The nanobody covered a largely helical surface of its target, a DUF433 domain-containing protein from Oscillatoria sp. SIO1A7. On this surface, the helices and their adjoining loops presented a mixture of aromatic, aliphatic, polar and charged side chains.

Target sequence: MNLKELKPKLMALTPAEKTEAIQILAQSLAWPGIEKTLGICVGDACIAGTRVPVWGLVDYRRLGTTDEQILKSFPHLTETDLANAWAYASQYPDEIEAAIKRNELITQNLNLKT

Starting nanobody: QVQLVESGGGLVQAGGSLRLSCAASGSIFDIFEVGWYRQAPGKQRELVATININGYMNYADSVKGRFTISRDNAKNTVYLQMNSLKPEDTAVYYCRHVLYGERPFLNYWGQGTQVTVSS

Predicted starting complex, target first:
């Protein structure tokens, strides 16, 4: 549970396992409150513990929705969740842009078949 | 999987009223939020009014008190009643449906309906 108890187990890991552990810990520090889990948001970055993708929140923001209005629409999210999403989007703008464009292609293609 | 068809736009004099409709068809489950956005020439598309699954409504400050969003779940249709129209309301109005629940987050857009308010 605490680091003192965990240290012997960490030191017993193989070199490959230690590399993976370092990456997990670095991601948790670099992206507070954000997760990328296959099968949750199709691998997109999401608010941790939810299925709300960062790109979806950015889309709301670009459309003129305030943080206060977003929180009314998503009452399970907090101001900290939004701050984490904005920080992530600022760090990885090309990733977020690509995700927004993928959604636009999906929905525009369906509408164009009419 | 979802098609959105807007109607009700047109040309109207300042002070007039219009009612926009957006009918949704297709696989329309997990609807989380529906609403209206607009885009004037040379501007980005922006919020006008939304209503979510819980009945919470969001309005842009510029339309509060003049525009009312409502929906008819039996017809899968969302409405925008626009009163006291001003020339600055001139834009293409787009319907948006946000799907979110057990399925991944998706935004669906209609093709838009033109609203022109003359002075």
């Amino acid at each position: 549970m605490n680091l003192k108890e965990l240290k012997p187990k960490l030191m017993a890991l193989t070199p490959a396992e230690k590399t993976e552990a370092i990456q997990i810990l670095a991601q948790s520090l670099a992206w507070p409150g954000i997760e990328k889990t296959l099968g949750i948001c199709v691998g997109d970055a999401c608010i941790a513990g939810t299925r709300v993708p960062v790109w979806g929140l950015v889309d709301y923001r670009r459309l003129g929705t305030t943080d206060e209005q977003i929180l009314k629409s998503f009452p399970h999210l907090t101001e900290t969740d939004l701050a984490n999403a904005w920080a992530y989007a600022s760090q990885y703008p090309d990733e977020i842009e690509a995700a927004i464009k993928r959604n636009e292609l999906i929905t525009q293609n369906l509408n164009l078949k009419t | 999987q979802v098609q959105l068809v807007e109607s009700g736009g047109g040309l109207v004099q300042a002070g007039g009223s219009l009612r926009l409709s957006c009918a949704a068809s297709g696989s329309i489950f997990d609807i989380f939020e529906v609403g209206w956005y607009r885009q004037a020439p040379g501007k980005q598309r922006e919020l006008v009014a939304t209503i979510n699954i819980n009945g919470y409504m969001n309005y842009a400050d510029s339309v509060k008190g003049r525009f009312t969003i409502s929906r008819d779940n039996a017809k899968n249709t969302v409405y925008l009643q626009m009163n006291s129209l001003k020339p600055e309301d001139t834009a293409v109005y787009y319907c948006r449906h946000v799907l979110y629940g057990e399925r991944p987050f998706l935004n669906y857009w209609g093709q838009g309906t033109q609203v022109t308010v003359s002075s």

Binding was never measured, and all structures and effects described here came from a structure prediction model. Residues were numbered sequentially along each chain, without an antibody scheme. Each mutant was made from and compared with the parent sequence, meaning the best nanobody so far.

The first mutant combined R96G, Y100F and F105I in CDR3. R96 had formed a salt bridge with target D59, Y100 had rested on target R51, V52 and F74, and F105 had lain against target P53, W55, G56, Y60 and F74. Predicted affinity fell sharply. The model could not place the nanobody reliably, so losing the salt bridge and the ring at 105 was only a possible explanation.

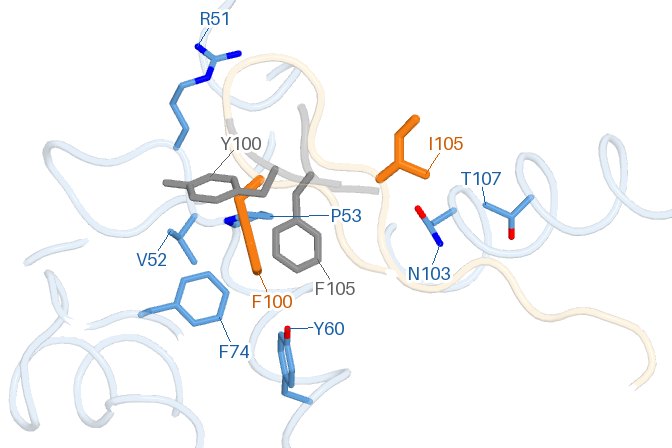
F105I and Y100F on the parent's pose near target R51, P53, Y60 and F74, with old side chains gray, new ones orange and target residues blue. Dashes in these pictures mark polar contacts in a single prediction; the text counts only contacts that most of the models share.

F32G, E33I, F105L and N107Y came next. Besides F105, these replaced F32, which lay against target S73 and F74, and two hydrogen-bonding side chains: E33 (to target Y60 and S73) and N107 (to target D59). The set was predicted to be very damaging. No dependable pose emerged, and the loss could not be traced to any one mutation.

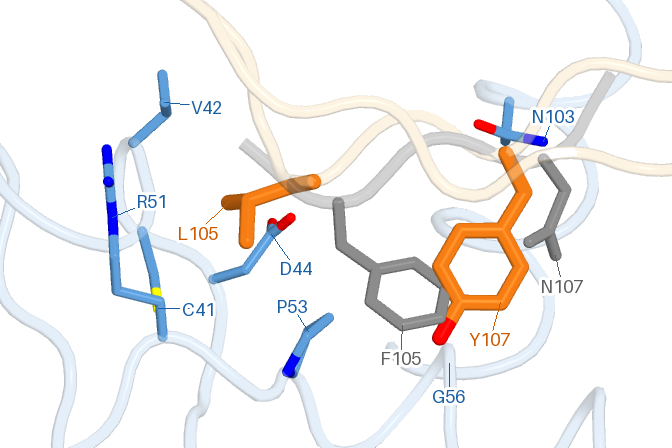
F105L and N107Y with target V42, R51, P53, G56 and N103.

P104R replaced a CDR3 proline that sat against target V42. It was predicted to be harmless, but brought no gain and was not kept. Arginine still touched V42, suggesting that this contact did not require proline. Elsewhere, the salt bridge from binder R96 to target D59 disappeared at no evident net cost.

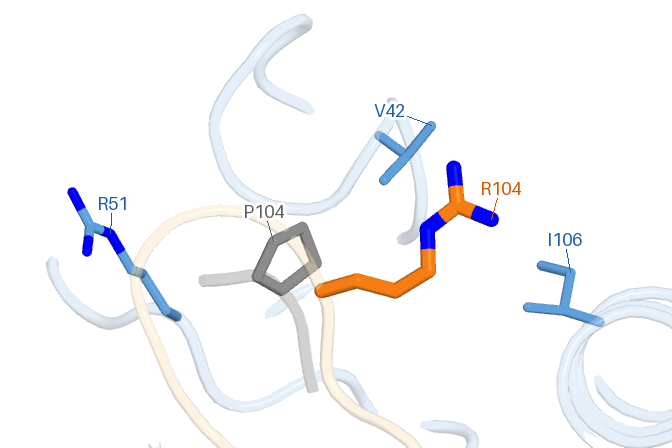
P104R with target V42, R51 and I106.

In CDR1, F32H changed the ring that rested on target S73 and F74. Predicted affinity rose, and this mutant became the parent sequence. Histidine stayed against F74 and added a hydrogen bond to the S73 backbone, so a polar ring probably suited a spot offering both an aromatic neighbour and exposed backbone. Binder N52 also gained hydrogen bonds to the backbone of target K72 and S73, and binder Y100 to target H76.

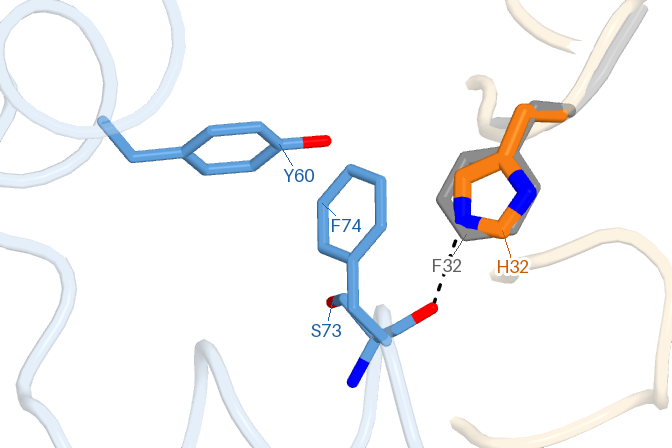
F32H with target Y60, S73 and F74.

M57Y, Y59Q and G101E were made together. M57 had grazed target K72, while Y59 and G101 had bonded through their backbones to target Q69 and R51, respectively. Predicted binding was essentially unchanged, and the parent sequence stayed. Y57 made a backbone hydrogen bond to K72, Q59 kept the bond to Q69, and E101 only brushed R51. Gains and losses may have cancelled.

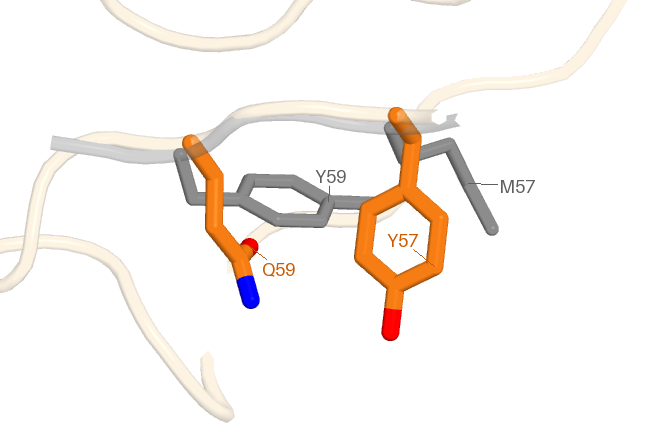
Y59Q and M57Y, with no target residue near enough to be drawn.

Another mutant carried N52Y, M57H, G101D and N107S. N52 had bonded to the backbone of target K72 and S73, and M57 had skimmed K72. G101 had bonded to target R51, and N107 to target D59, N103 and T107. Predicted binding was much weaker. Y52 lay on target Y60 and S73 without the old hydrogen bonds, and H57 made no stable contact. D101 and S107 kept their backbone bonds, though the bond to D59 went. Binder E33 and N58 also lost bonds to target S73, so the bulky tyrosine may have disturbed this polar network.

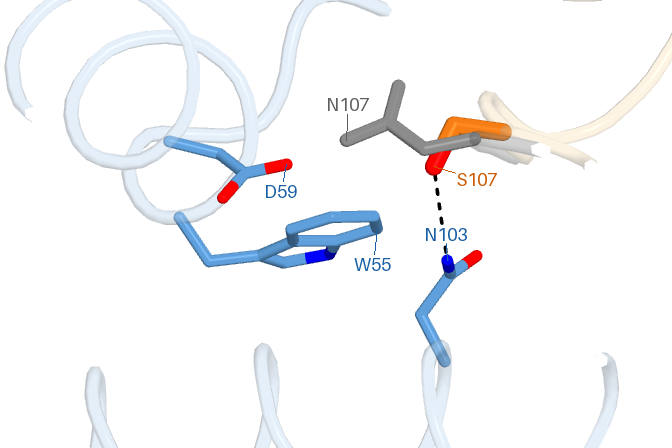
N107S with target W55, D59 and N103.

E33S, N52T, R103W and Y108Q spanned all three CDRs. E33 and N52 had between them hydrogen-bonded to target Y60, K72 and S73, R103 had lightly touched target R51, and Y108 had leaned on target T107. The combination was predicted to be severely harmful. It gave no reliable pose to explain why, although the shorter side chains at 33 and 52 might have failed to reach their partners.

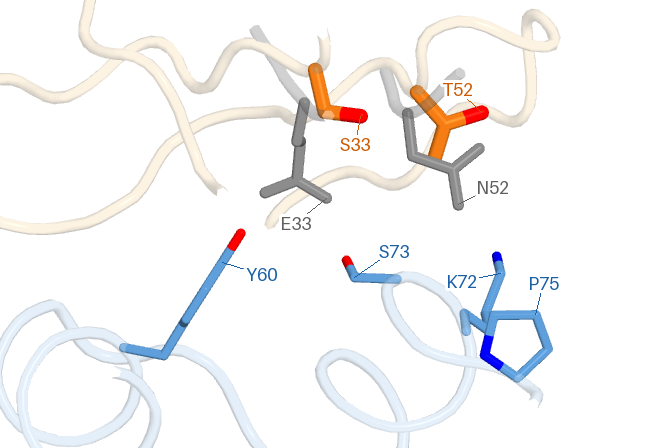
N52T and E33S on the parent's pose, with target Y60, K72, S73 and P75.

M57L, V98T and E102R followed. M57 and V98 had made only glancing contact with target K72 and Y60, respectively, and the backbone of E102 had bonded to target R51. Predicted binding was stronger, and all three mutations entered the parent sequence. L57 formed a backbone hydrogen bond to K72 and T98 hydrogen-bonded to Y60, while binder R102 merely grazed R51. Threonine offered a hydroxyl in nearly the shape of valine, a plausible fit beside tyrosine, but its share of the gain was not isolated.

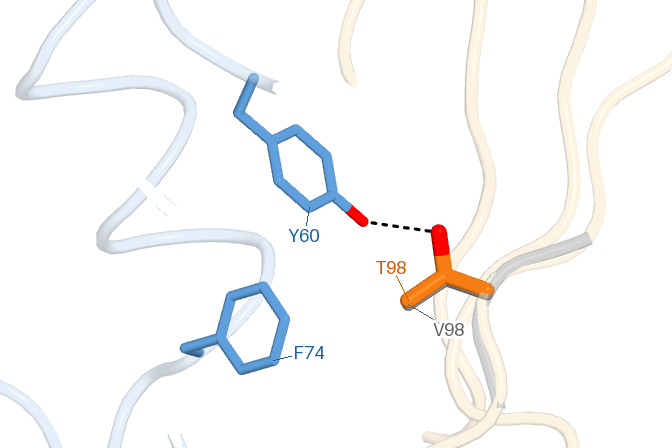
V98T with target Y60 and F74.

Y56L, T98G and R102E altered the ring lying on target K72 and P75, the hydroxyl bonded to target Y60, and the arginine near target R51. There was a steep fall in predicted affinity. L56 kept only K72, G98 had no lasting contact, and E102 regained its backbone bond to R51. Binder N52 and L57 lost bonds to target S73 and K72, respectively. Since earlier parents had carried E102, the trimmed side chains at 56 and 98 were the likelier causes.

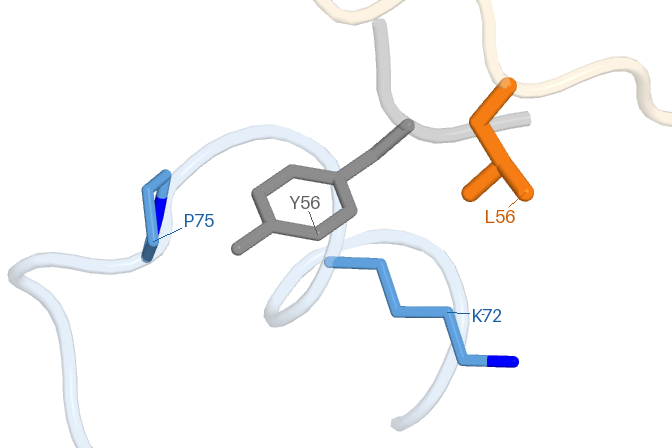
Y56L with target K72 and P75.

G101T, P104R, N107A and Y108I all lay in CDR3. G101 had bonded to target R51, which P104 just reached in this parent. N107 had bonded to target D59, N103 and T107, and Y108 had rested on T107. The set was predicted to be advantageous and was carried forward.

T101 and A107 kept backbone bonds to target R51 and N103, respectively, and I108 stayed on target T107. R104 lay across target V42 and I106, despite the like charge of target R102 nearby. Its reach may have helped, as may new packing of binder H32 and E33 on target S73, but P104R alone had earlier been neutral. The gain came even though position 107 lost its bond to target D59 and binder Y100 lost several contacts.

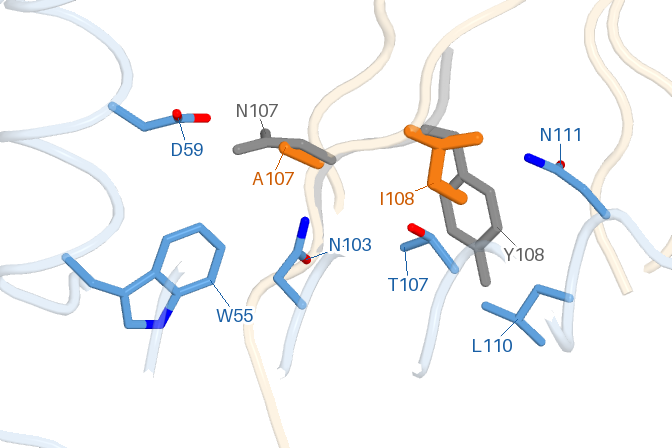
N107A and Y108I with target W55, D59, N103 and T107.

L57V, T98D and L106R replaced residues that had, in turn, bonded to target K72, bonded to target Y60 and sat against target T107. Predicted affinity fell. V57 and D98 preserved the hydrogen bonds, but R106 only skimmed target N103 and I106. Packing around target K72 and S73 thinned, although binder D30 gained a salt bridge with target R51. The cost of partly burying a charge at 98 was one possible reason.

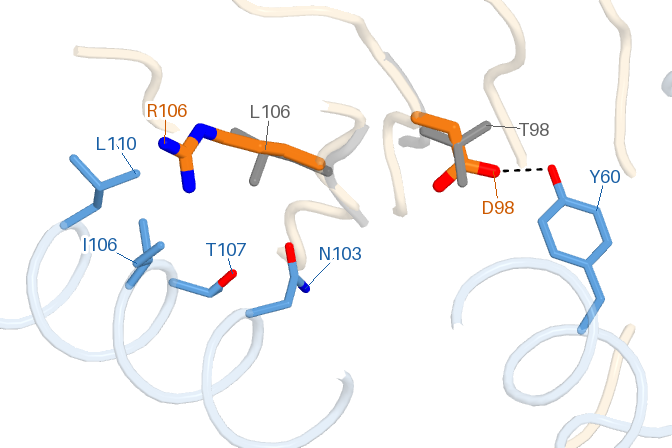
L106R and T98D with target Y60, N103, I106 and T107.

N54I changed a CDR2 residue that scarcely reached target P75. Predicted affinity held level, and the parent sequence was retained. Isoleucine made the same marginal contact, probably too little for its hydrophobicity to matter.

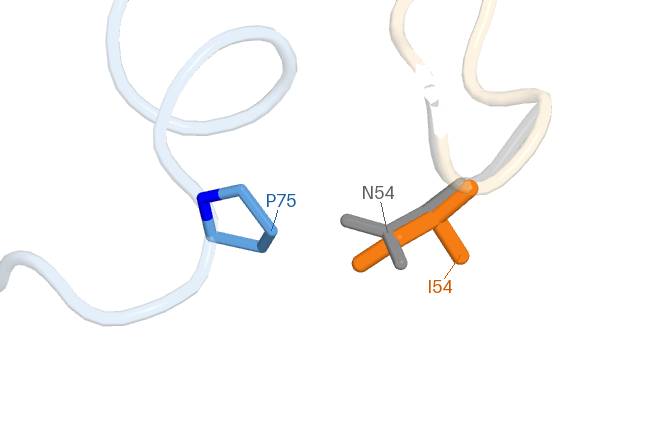
N54I with target P75.

R103L replaced an arginine in loose contact with target I40, C41, V42 and R51. The mutation was predicted to be tolerated, with no gain, and was not adopted. Leucine sat just as loosely, which suggested that the charge contributed little.

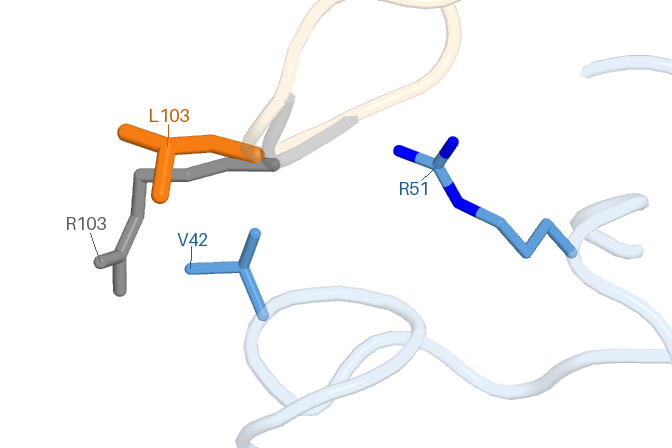
R103L with target V42 and R51.

N54S put a serine in place of the asparagine bordering target P75. Predicted binding was about the same, leaving the parent sequence as it was. Serine made no persistent contact, and binder L57 lost its backbone bond to target K72. As with isoleucine, position 54 appeared to be peripheral.

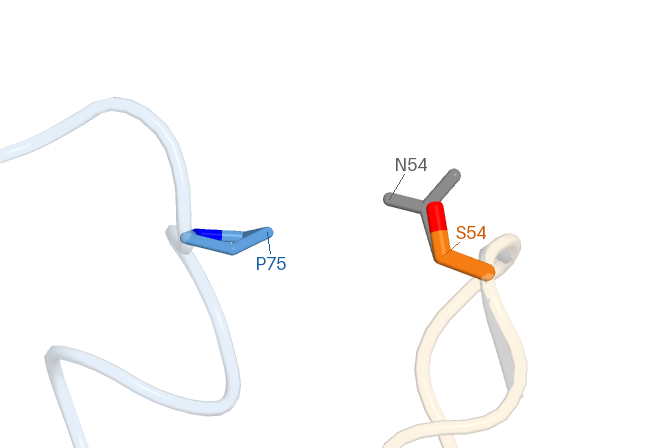
N54S with target P75.

L106V shortened the side chain resting on target T107. It was predicted to be harmless but no improvement, and was not kept. Valine lightly touched target W55, N103, T107 and L112, and new packing of binder V2 on target L112 may have offset the looser fit.

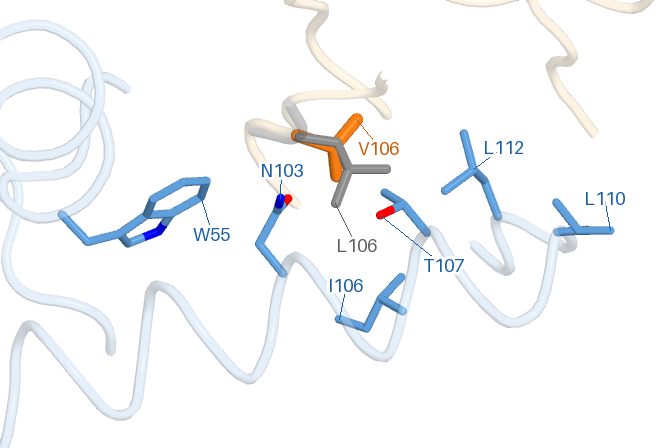
L106V with target W55, N103, T107 and L112.

T101Q, F105V and I108H were combined in CDR3. T101 had bonded through its backbone to target R51, F105 had lain against target P53, W55 and F74, and I108 had touched target T107. Predicted affinity dropped far below the parent's. H108 stayed on T107, but Q101 lost steady contact and V105 only grazed target N103. Valine was probably too small to fill the ring's place, though it was not tested alone.

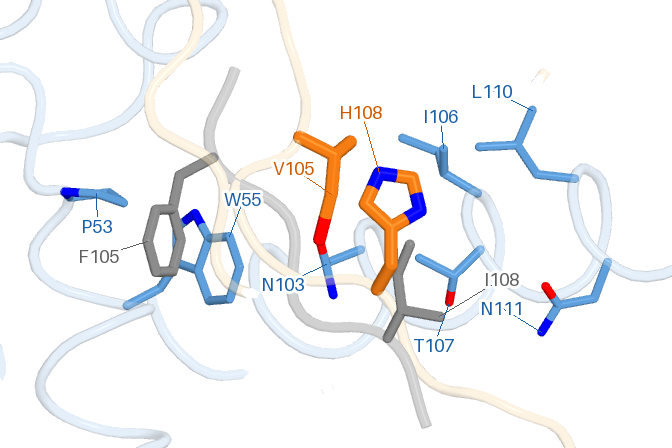
F105V and I108H with target P53, W55, N103 and T107.

The best design overall carried F32H, M57L, V98T, G101T, E102R, P104R, N107A and Y108I. Its predicted binding was much stronger than that of the starting nanobody, and its interface was modelled with confidence.

Final nanobody: QVQLVESGGGLVQAGGSLRLSCAASGSIFDIHEVGWYRQAPGKQRELVATININGYLNYADSVKGRFTISRDNAKNTVYLQMNSLKPEDTAVYYCRHTLYTRRRFLAIWGQGTQVTVSS

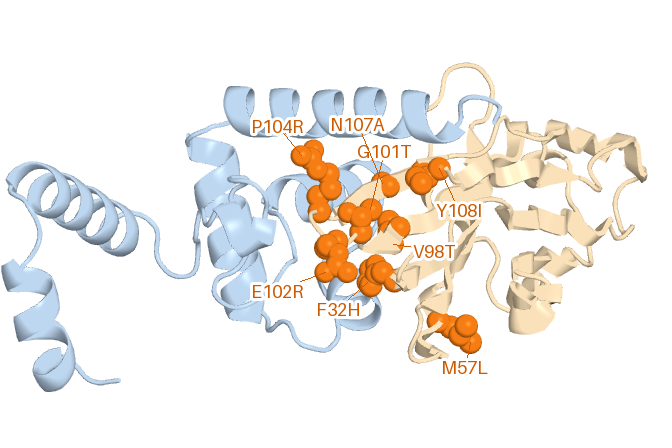
The final complex, with the target pale blue, the nanobody pale orange and side chains that differ from the start as orange spheres.

Around target Y60 and K72 to P75, the predictions favored hydrogen-bonding side chains supported by rings. On the binder, this meant a polar aromatic at 32, glutamate at 33, asparagines at 52 and 58, tyrosine at 56 and a small, neutral hydroxyl side chain at 98. They also favored an aromatic residue at binder 105 against target P53, W55 and F74, and hydrophobic packing from 108 on target T107. Binder Y37, R45, L47, R96 and W109 gathered around target L63, with R96 also pairing with target D59. Binder positions 54 and 103 were permissive, and 106 accepted a smaller aliphatic residue.

The predictions argued against replacing the ring at binder 105 with an aliphatic side chain, disturbing E33 or N52, shrinking Y56, and placing glycine or aspartate at 98. Each of these cautions rested on combined mutations, and F32H was the only change predicted to be helpful on its own.